# Antibody Fv mutations against Immunity protein 74

Target, Immunity protein 74: MKITGTRSTITFDLENGFLLKAQGELLINKKFVVYKDSMTHWEPPHENLPITPREIDNIINMAKKMESDQTIQLDFI

Starting Fv (each chain numbered sequentially; H: marks heavy-chain residues, L: light-chain residues, and no prefix the target's): VH: QVQLQQSGPELVRPGASVKMSCKASGYTLTGNAMHWVKQRPGQALEWIGMINTRLSYLTLNQKFRGKATLNVDKSSNTAYMQLSSLTSEDSAVYYCARDYNDKDYWGQGTTLTVSS VL: DIQMTQSPASLSASVGETVTITCRASENVDDMVTWYQQKQGKSPQLLVYNMDKVTEGVPSRFSGSGSGTQFSLKINSLQPEDFGGYFCQHHFFQPSTFGGGTKLEVK

Structure prediction before any mutation:
């Protein structure tokens, strides 16, 4: 999984053709807060396919495992 | 579409305080910070700080601590910045700015003139 | 704080010339750099975000490049409307600092 973002958005690229863009906020101390309620649909061309709570949890868990002292720290709320 | 409308120009005396506003309208923005930026004539932009009411989060550039106070009135969708103990160094154009979906939105600016 | 050192501070050029403006970050900011155009008396307008992504409605003669600590804005074949101010900003960490600016003037 690849993670990219702006100061107010974050994109989880599953590297299988599926991308999820979420809303959030860049804070001090290399922290980005992700709004879980914005994790609601896949990006085109898959925007009509459902996202399950299990898929959301898997993305969050993968993102947490990818964290290091050299990456922006993610906090899902 | 999203628009940021700032309050009109201010002419004030040294030592006074001023409060300026930034009203957001158009498309609903949720969870995004409102940023404030200073620009003196012919000079670079300076980031003053940001406020995000969803996160109960406010941060100021250390240079502006004690100078600027940021607030939001959620009911009117309006951000406010107050500047205190004004000096001629505070004479500038002040912008509010917000970003959403890889775009940014800037107010038209509020000109503050501090004159004896 | 991460400092953005922008150069040149001023630049004189003719219509049809190609110019390059640079920003250097004091530490790594990944690709989290934006470029703005600012006409006198107007608010900044976004040209480029995430280092090299040109905003909708911005002419194709504008391009951004760089990585990590070195960033450039290139304007190919200058038009009369391109003269004005240009600024970089990083969004990697707060405070989100700006470069000192570049004044692009007609020769």
């Amino acid at each position: 999984m690849k993670i990219t973002g702006t100061r107010s958005t974050i994109t989880f690229d599953l590297e299988n053709g599926f991308l999820l863009k979420a809303q959030g906020e860049l804070l001090i101390n290399k922290k980005f807060v992700v709004y879980k309620d914005s994790m609601t649909h896949w990006e085109p061309p898959h925007e009509n396919l459902p996202i399950t709570p299990r898929e959301i949890d898997n993305i969050i868990n993968m993102a947490k495992k990818m964290e290091s002292d050299q990456t922006i720290q993610l906090d899902f709320i | 579409q999203v628009q940021l409308q700032q309050s009109g120009p201010e002419l004030v005396r040294p030592g006074a305080s001023v409060k300026m506003s930034c009203k957001a309208s158009g498309y609903t923005l949720t969870g995004n910070a409102m940023h404030w930026v200073k620009q003196r004539p012919g000079q670079a932009l300076e980031w003053i700080g940001m406020i995000n009411t969803r996160l109960s989060y406010l941060t100021l550039n250390q240079k502006f601590r004690g100078k600027a106070t940021l607030n939001v009135d959620k009911s009117s969708n309006t951000a406010y910045m107050q500047l205190s103990s004004l000096t001629s160094e505070d004479s500038a154009v002040y912008y509010c700015a917000r970003d959403y979906n890889d775009k940014d939105y800037w107010g038209q600016g509020t000109t503050l003139t501090v004159s004896s | 704080d991460i400092q953005m050192t922008q150069s040149p501070a001023s630049l004189s050029a003719s219509v049809g010339e190609t110019v390059t403006i640079t920003c250097r970050a004091s530490e790594n900011v990944d690709d989290m750099v934006t470029w703005y155009q600012q006409k006198q008396g107007k608010s900044p307008q976004l040209l480029v975000y995430n280092m090299d992504k040109v905003t909708e409605g911005v002419p194709s003669r504008f391009s951004g490049s760089g990585s990590g600590t070195q960033f450039s804005l290139k304007i190919n074949s200058l038009q009369p409307e391109d003269f004005g101010g240009y600024f970089c900003q990083h969004h990697f960490f707060q405070p989100s600092t700006f470069g000192g600016g570049t004044k692009l003037e007609v020769k």

All structures and effects here are computed predictions, and none is confirmed by experiment.

## Step 1: L to M at position H:55, D to S at position H:102

Our calculations indicate that H:M55 with H:S102 disfavors complex formation relative to the starting design, which remains the baseline. There, H:L55 in CDR-H2 rests on E25, V33 and Y35, while H:D102 in CDR-H3 hydrogen-bonds to T9 and forms a salt bridge with K21. Serine cannot supply that charge, but the variant has no reliable pose, and either mutation could be responsible.

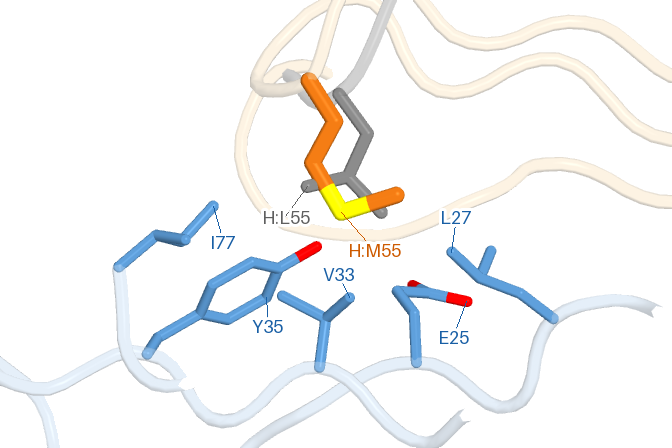
L to M at position H:55 near E25, V33 and Y35, with the old side chain gray, the new one orange and target residues blue. Only one of the repeated predictions is pictured each time, with dashes for its possible hydrogen bonds; the text counts only contacts that most of the models share.

## Step 2: M to E at position H:50, F to L at position L:93

The predicted effect of H:E50 with L:L93 is much weaker binding, so the baseline stands. H:M50 lies against E25, and L:F93 in CDR-L3 against K30. The variant's placement is uncertain, but a glutamate beside E25 plausibly brings charge repulsion.

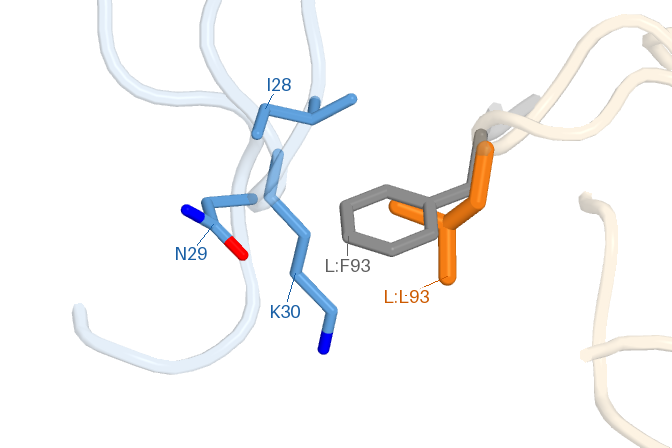
F to L at position L:93, overlaid on the baseline pose near I28, N29 and K30.

## Step 3: A to K at position H:33, R to I at position H:54, M to R at position L:32

With H:K33, H:I54 and L:R32, predicted affinity decreases from the baseline, and the set is dropped. The H:A33 backbone hydrogen-bonds to E25, H:R54 lies on Y35 and pairs with D37, and L:M32 contacts T6. Isoleucine forfeits the charge pairing, while the other mutations add long cations. No dependable pose emerges to distinguish these effects.

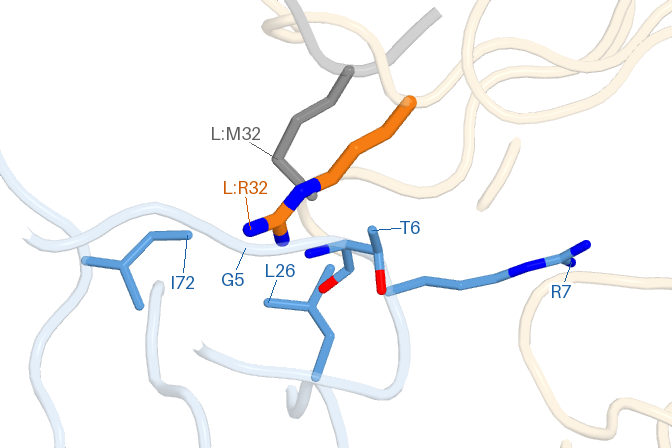
M to R at position L:32 near T6, R7 and I72.

## Step 4: G to T at position H:31, Y to R at position H:57

What H:T31 with H:R57 does to modelled binding is weaken it greatly, and neither is kept. H:G31 in CDR-H1 makes a backbone hydrogen bond to Y35. H:Y57 in CDR-H2 covers L27 and hydrogen-bonds to the I28 backbone. Arginine may suit this nonpolar strand poorly, or threonine may restrict the loop; the variant's pose is unresolved.

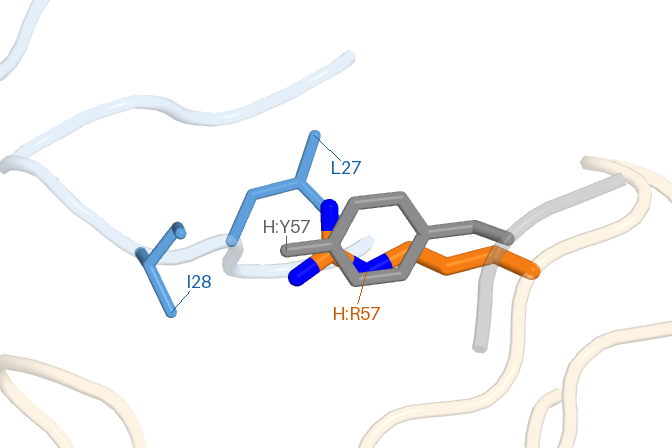
Y to R at position H:57 beside L27 and I28.

## Step 5: Y to N at position H:57, Y to D at position H:100

The calculations flag H:N57 with H:D100 for a possible large affinity loss, leaving the baseline unchanged. H:Y100 only grazes S8, whereas H:Y57 engages both L27 and I28. Losing the ring at H:57 is a plausible cause shared with step 4, although it is never tested alone and this pose is also unreliable.

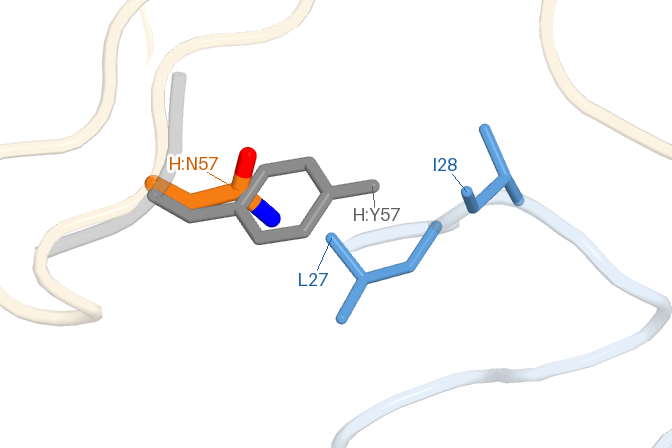
Y to N at position H:57 beside L27 and I28.

## Step 6: D to H at position H:99, H to Q at position L:91

The variant carrying H:H99 and L:Q91 underperforms the baseline in predicted binding and is set aside. Both positions contact the target's loop residue R7. Histidine at H:99 offers a hydrogen bond in place of aspartate's salt bridge, and L:Q91 keeps contact but loses the hydrogen bond of L:H91. H:D104 picks up a salt bridge to R7, apparently too little to compensate.

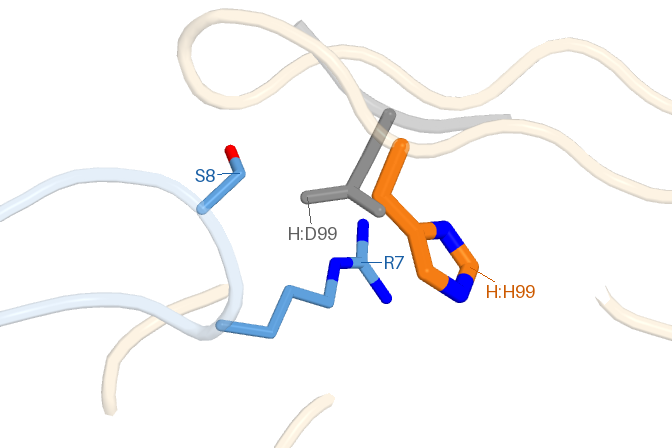
D to H at position H:99 beside R7 and S8.

## Step 7: Q to L at position L:94

Our calculations indicate that L:L94 favors complex formation, and this variant becomes the baseline. Glutamine at this CDR-L3 position contacts only I28, whereas leucine spans L26, L27 and I28. The gain is attributable to this one mutation and probably comes from burying a hydrophobic stretch of strand under a matching side chain.

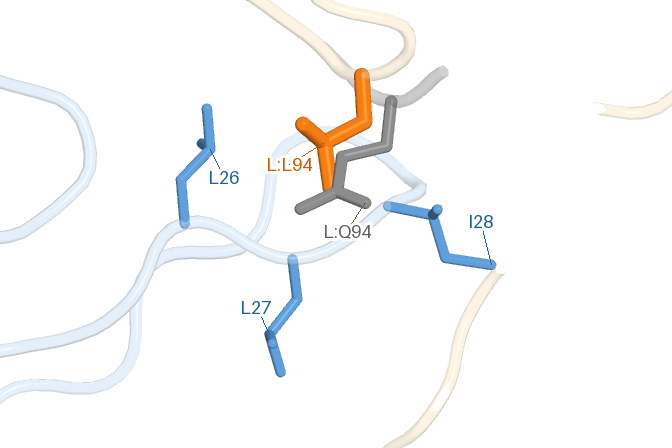
Q to L at position L:94 beside L26, L27 and I28.

## Step 8: H to Q at position H:35

The expected effect of H:Q35 is that binding gets much weaker, so histidine stays. H:H35 in CDR-H1 sits against R7, and the mutation alone leaves the complex without a trustworthy pose. The flat ring may support the arginine, or the neighboring antibody loops, in a way that a flexible amide cannot.

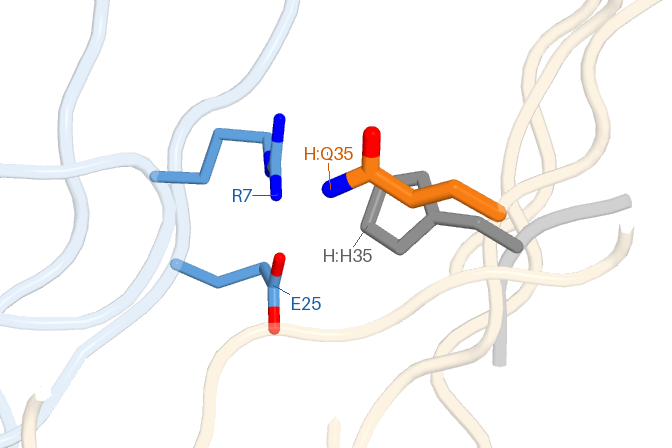
H to Q at position H:35 near R7 and E25.

## Step 9: N to S at position H:32, A to P at position H:33, D to F at position L:31

Following the introduction of H:S32, H:P33 and L:F31, computed affinity decreases sharply, and the baseline is retained. H:N32 only brushes S8, G24 and E25, and L:D31 brushes T4. H:A33 lies on E25 and hydrogen-bonds to it through the backbone. Proline lacks an amide hydrogen and could break that bond, although no credible pose confirms this.

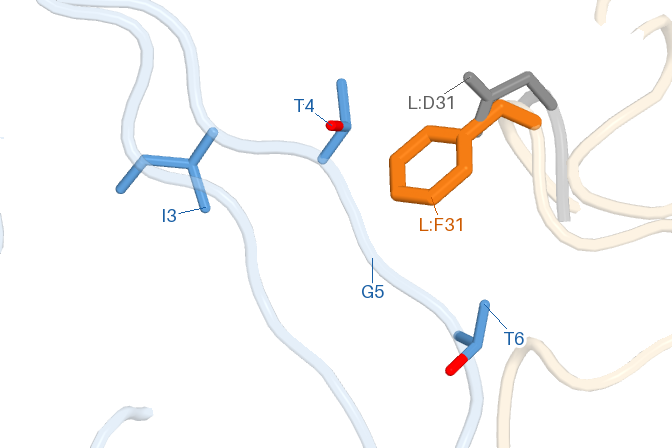
D to F at position L:31, overlaid on the baseline pose near I3, T4, G5 and T6.

## Step 10: G to K at position H:31, N to Y at position H:52

What H:K31 with H:Y52 is expected to do to binding is weaken it severely, and both are discarded. H:N52 in CDR-H2 hydrogen-bonds to E25 and Y35, and the H:G31 backbone also bonds to Y35. Two much larger side chains may crowd this polar site, but the variant cannot be placed with confidence.

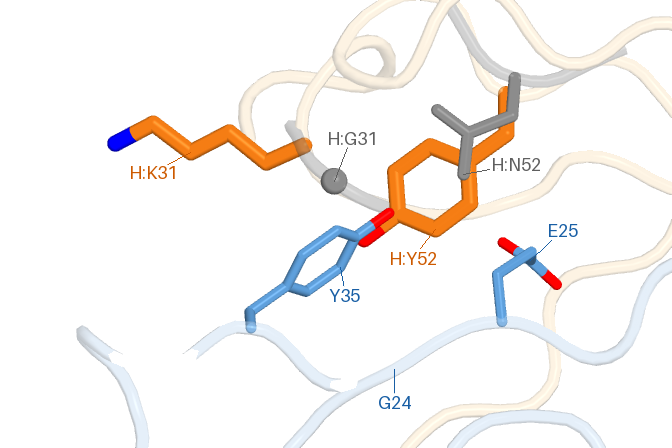
N to Y at position H:52 and G to K at position H:31, overlaid on the baseline pose near G24, E25 and Y35.

## Step 11: A to Q at position H:33, L to V at position L:94

Modelling flags H:Q33 with L:V94 for a possible affinity loss, so the baseline holds. H:Q33 preserves alanine's contacts with E25, but the shorter L:V94 reaches only I28, giving up L26 and L27.

The pose also shifts. H:W47 meets I28, H:L55 meets L27 and H:N101 gains a backbone hydrogen bond to S8, while H:H35 leaves R7 and both H:M50 and H:L55 leave E25. Reduced coverage of the hydrophobic strand by L:94 would fit step 7, though H:Q33 may contribute.

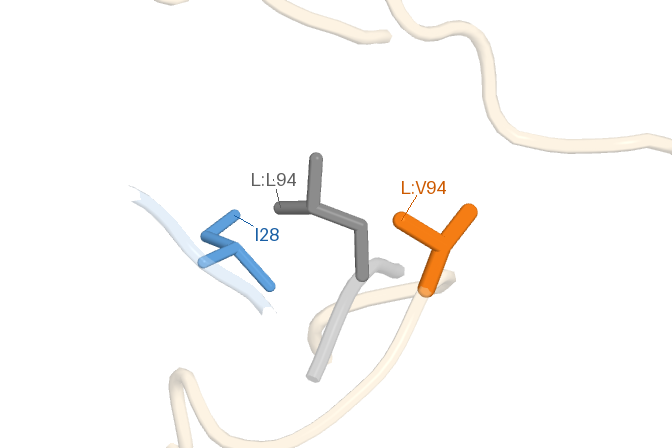
L to V at position L:94 beside I28, with the baseline binder overlaid on the new pose.

## Step 12: M to Y at position H:50, L to M at position L:94

The variant with H:Y50 and L:M94 falls far short of the baseline in modelled binding and is not kept. Tyrosine may be too bulky where H:M50 meets E25, and methionine may fit L26, L27 and I28 less snugly than branched leucine. With the pose undetermined, both remain conjecture.

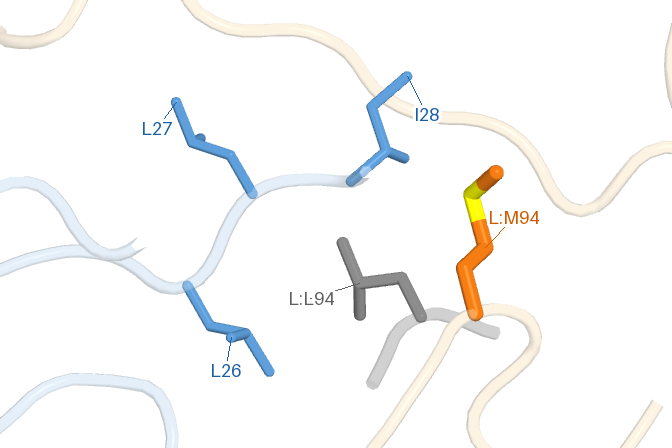
L to M at position L:94, overlaid on the baseline pose near L26, L27 and I28.

## Step 13: R to D at position H:54

Our calculations indicate that H:D54 strongly disfavors complex formation, so arginine is retained. H:R54 in CDR-H2 lies along Y35 and forms a salt bridge with the helical residue D37. Aspartate is shorter and carries the same charge as D37, and the variant has no convincing pose. Together with the isoleucine in step 3, this suggests a need for a long, positive side chain.

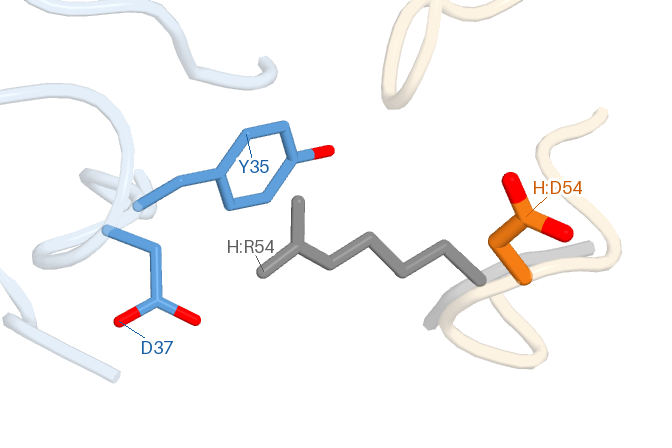
R to D at position H:54 near Y35 and D37.

## Step 14: L to I at position H:55, H to F at position L:91

The predicted effect of H:I55 with L:F91 is weaker binding, and the baseline is unchanged. H:I55 keeps E25 and Y35 but exchanges V33 for L27. L:F91 contacts R7 as histidine does, and H:D104 gains a salt bridge to R7. These contacts do not readily explain the decline.

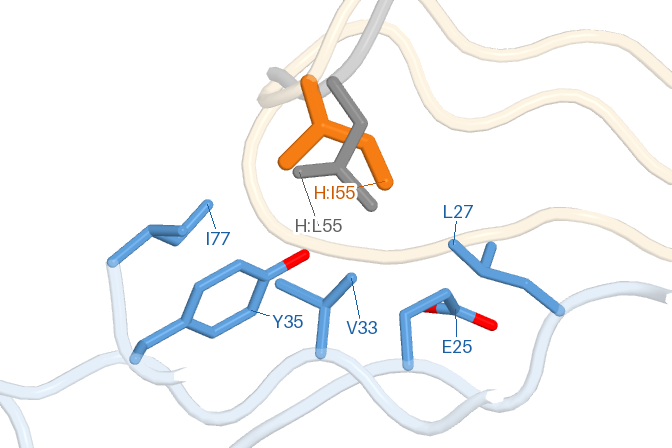
L to I at position H:55 near E25, L27, V33 and Y35.

## Step 15: D to Y at position L:31, F to D at position L:93

With L:Y31 and L:D93, predicted affinity increases over the baseline, and both are carried forward. In CDR-L1, tyrosine settles against T4, which aspartate scarcely reaches. L:F93 contacts K30 and I72, whereas L:D93 lies against N29 and K30 and hydrogen-bonds to their backbones. A small carboxylate suits a loop offering amide hydrogens.

Elsewhere, L:N28 bonds to the Q70 backbone, L:M32 reaches I72 and H:N52 closes on E25, while H:L55 loses V33. Either mutation, or both, may underlie the gain.

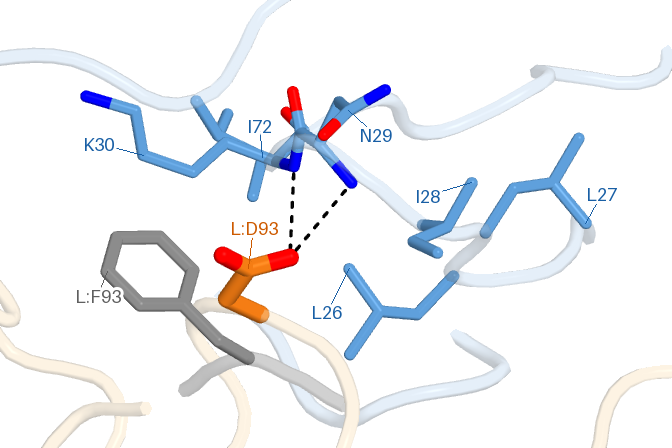
F to D at position L:93 near I28, N29, K30 and I72.

## Step 16: D to E at position H:104, H to Y at position L:91, S to L at position L:96

What H:E104, L:Y91 and L:L96 do to computed binding is strengthen it, giving a new baseline. H:D104 has no stable target contact, but the longer glutamate forms a salt bridge with R7. L:Y91 keeps histidine's contacts with T6 and R7, extends to G5 and hydrogen-bonds to its backbone, plausibly through the hydroxyl that phenylalanine lacks in step 14. L:S96 grazes R7, and L:L96 only grazes R7 and L26.

H:G31 regains its backbone bond to Y35, and H:D99 trades a backbone bond to S8 for packing against it. H:N52 no longer packs against E25, and L:N50 loses a hydrogen bond to T4. Fuller enclosure of G5 to R7 may explain the gain, but no mutation is isolated.

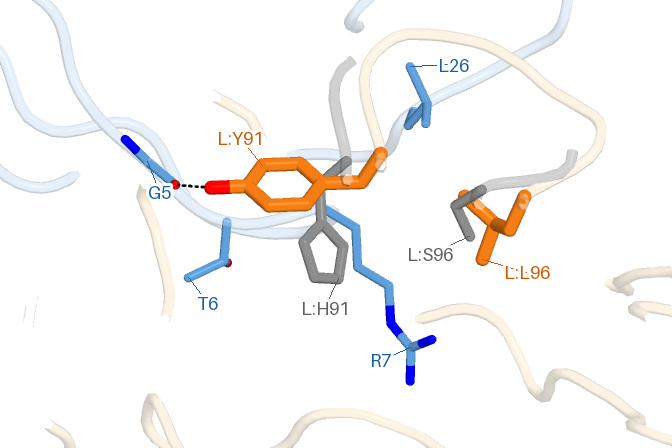
H to Y at position L:91 and S to L at position L:96 near G5, T6, R7 and L26.

## Step 17: Y to V at position H:100, N to A at position L:50

The calculations flag H:V100 with L:A50 for a possible affinity gain, and the pair joins the baseline. Neither residue at H:100 contacts the target consistently. L:N50 in CDR-L2 lies on T4 and hydrogen-bonds to the G5 backbone, whereas alanine only skims G5.

L:Y31 now contacts G5 and moves its hydrogen bond from the I3 backbone to that of G5, while L:K53 reaches T4. The smaller residue may make room for its neighbors, although an indirect effect of H:V100 is also possible.

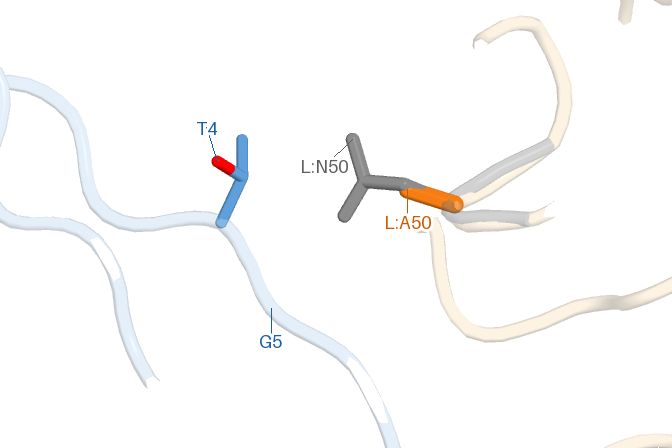
N to A at position L:50 beside T4 and G5.

## Step 18: Y to E at position H:57, Y to N at position L:31, F to W at position L:92

The variant bearing H:E57, L:N31 and L:W92 underperforms the baseline in predicted binding and is not adopted. H:E57 still contacts L27 but loses the bond to the I28 backbone. L:Y31 covers I3, T4 and G5 and bonds to the G5 backbone, whereas asparagine only brushes T4. L:W92 keeps phenylalanine's contacts with K30, T71 and I72 but loses Q70.

H:L55 recovers V33, but H:M50 leaves E25, L:M32 leaves I72 and L:N28 loses its bond to Q70. The decline probably reflects several of these losses together.

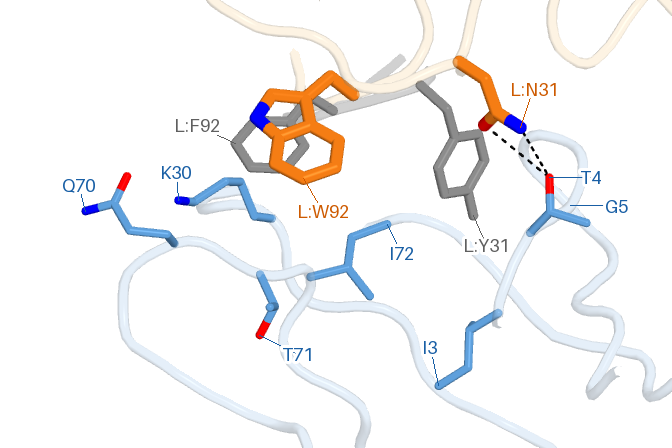
F to W at position L:92 and Y to N at position L:31 near I3, T4, G5, K30, Q70, T71 and I72.

## The final design

The baseline from step 17 is the best design overall, with a confidently modelled interface and much stronger predicted binding than the start. It carries H:V100, H:E104, L:Y31, L:A50, L:Y91, L:D93, L:L94 and L:L96.

Final Fv: VH: QVQLQQSGPELVRPGASVKMSCKASGYTLTGNAMHWVKQRPGQALEWIGMINTRLSYLTLNQKFRGKATLNVDKSSNTAYMQLSSLTSEDSAVYYCARDVNDKEYWGQGTTLTVSS VL: DIQMTQSPASLSASVGETVTITCRASENVDYMVTWYQQKQGKSPQLLVYAMDKVTEGVPSRFSGSGSGTQFSLKINSLQPEDFGGYFCQHYFDLPLTFGGGTKLEVK

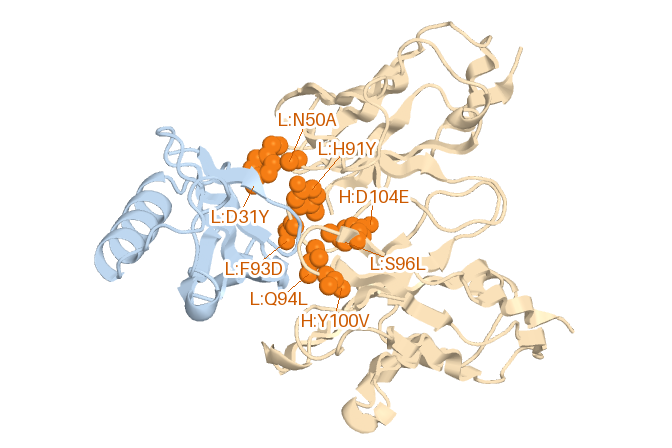
The final complex, with the target pale blue, the binder pale orange and side chains that differ from the start as orange spheres.

## What the predictions favor against this target

The predictions favor surrounding R7 with carboxylates at H:99 and H:104 and rings at H:35 and L:91. They also favor opposite charges elsewhere, with H:R54 facing D37 and H:D102 facing K21. Around E25, the model retains H:A33, H:M50, H:L55 and the hydrogen-bonding H:N52.

The L26 to I28 strand is best served by leucine at L:94 and tyrosine at H:57. Exposed target backbone favors hydrogen-bonding partners: L:Y31 and L:Y91 at G5, with a small L:A50 alongside, and L:D93 at N29 and K30. L:F92 covers the Q70 to I72 loop.

The predictions argue most directly against glutamine at L:94 or H:35 and aspartate at H:54, each compared in isolation. Combined mutations suggest, less certainly, avoiding bulk or negative charge near E25, proline at H:33, a shorter side chain at L:94 and loss of the tyrosine at H:57.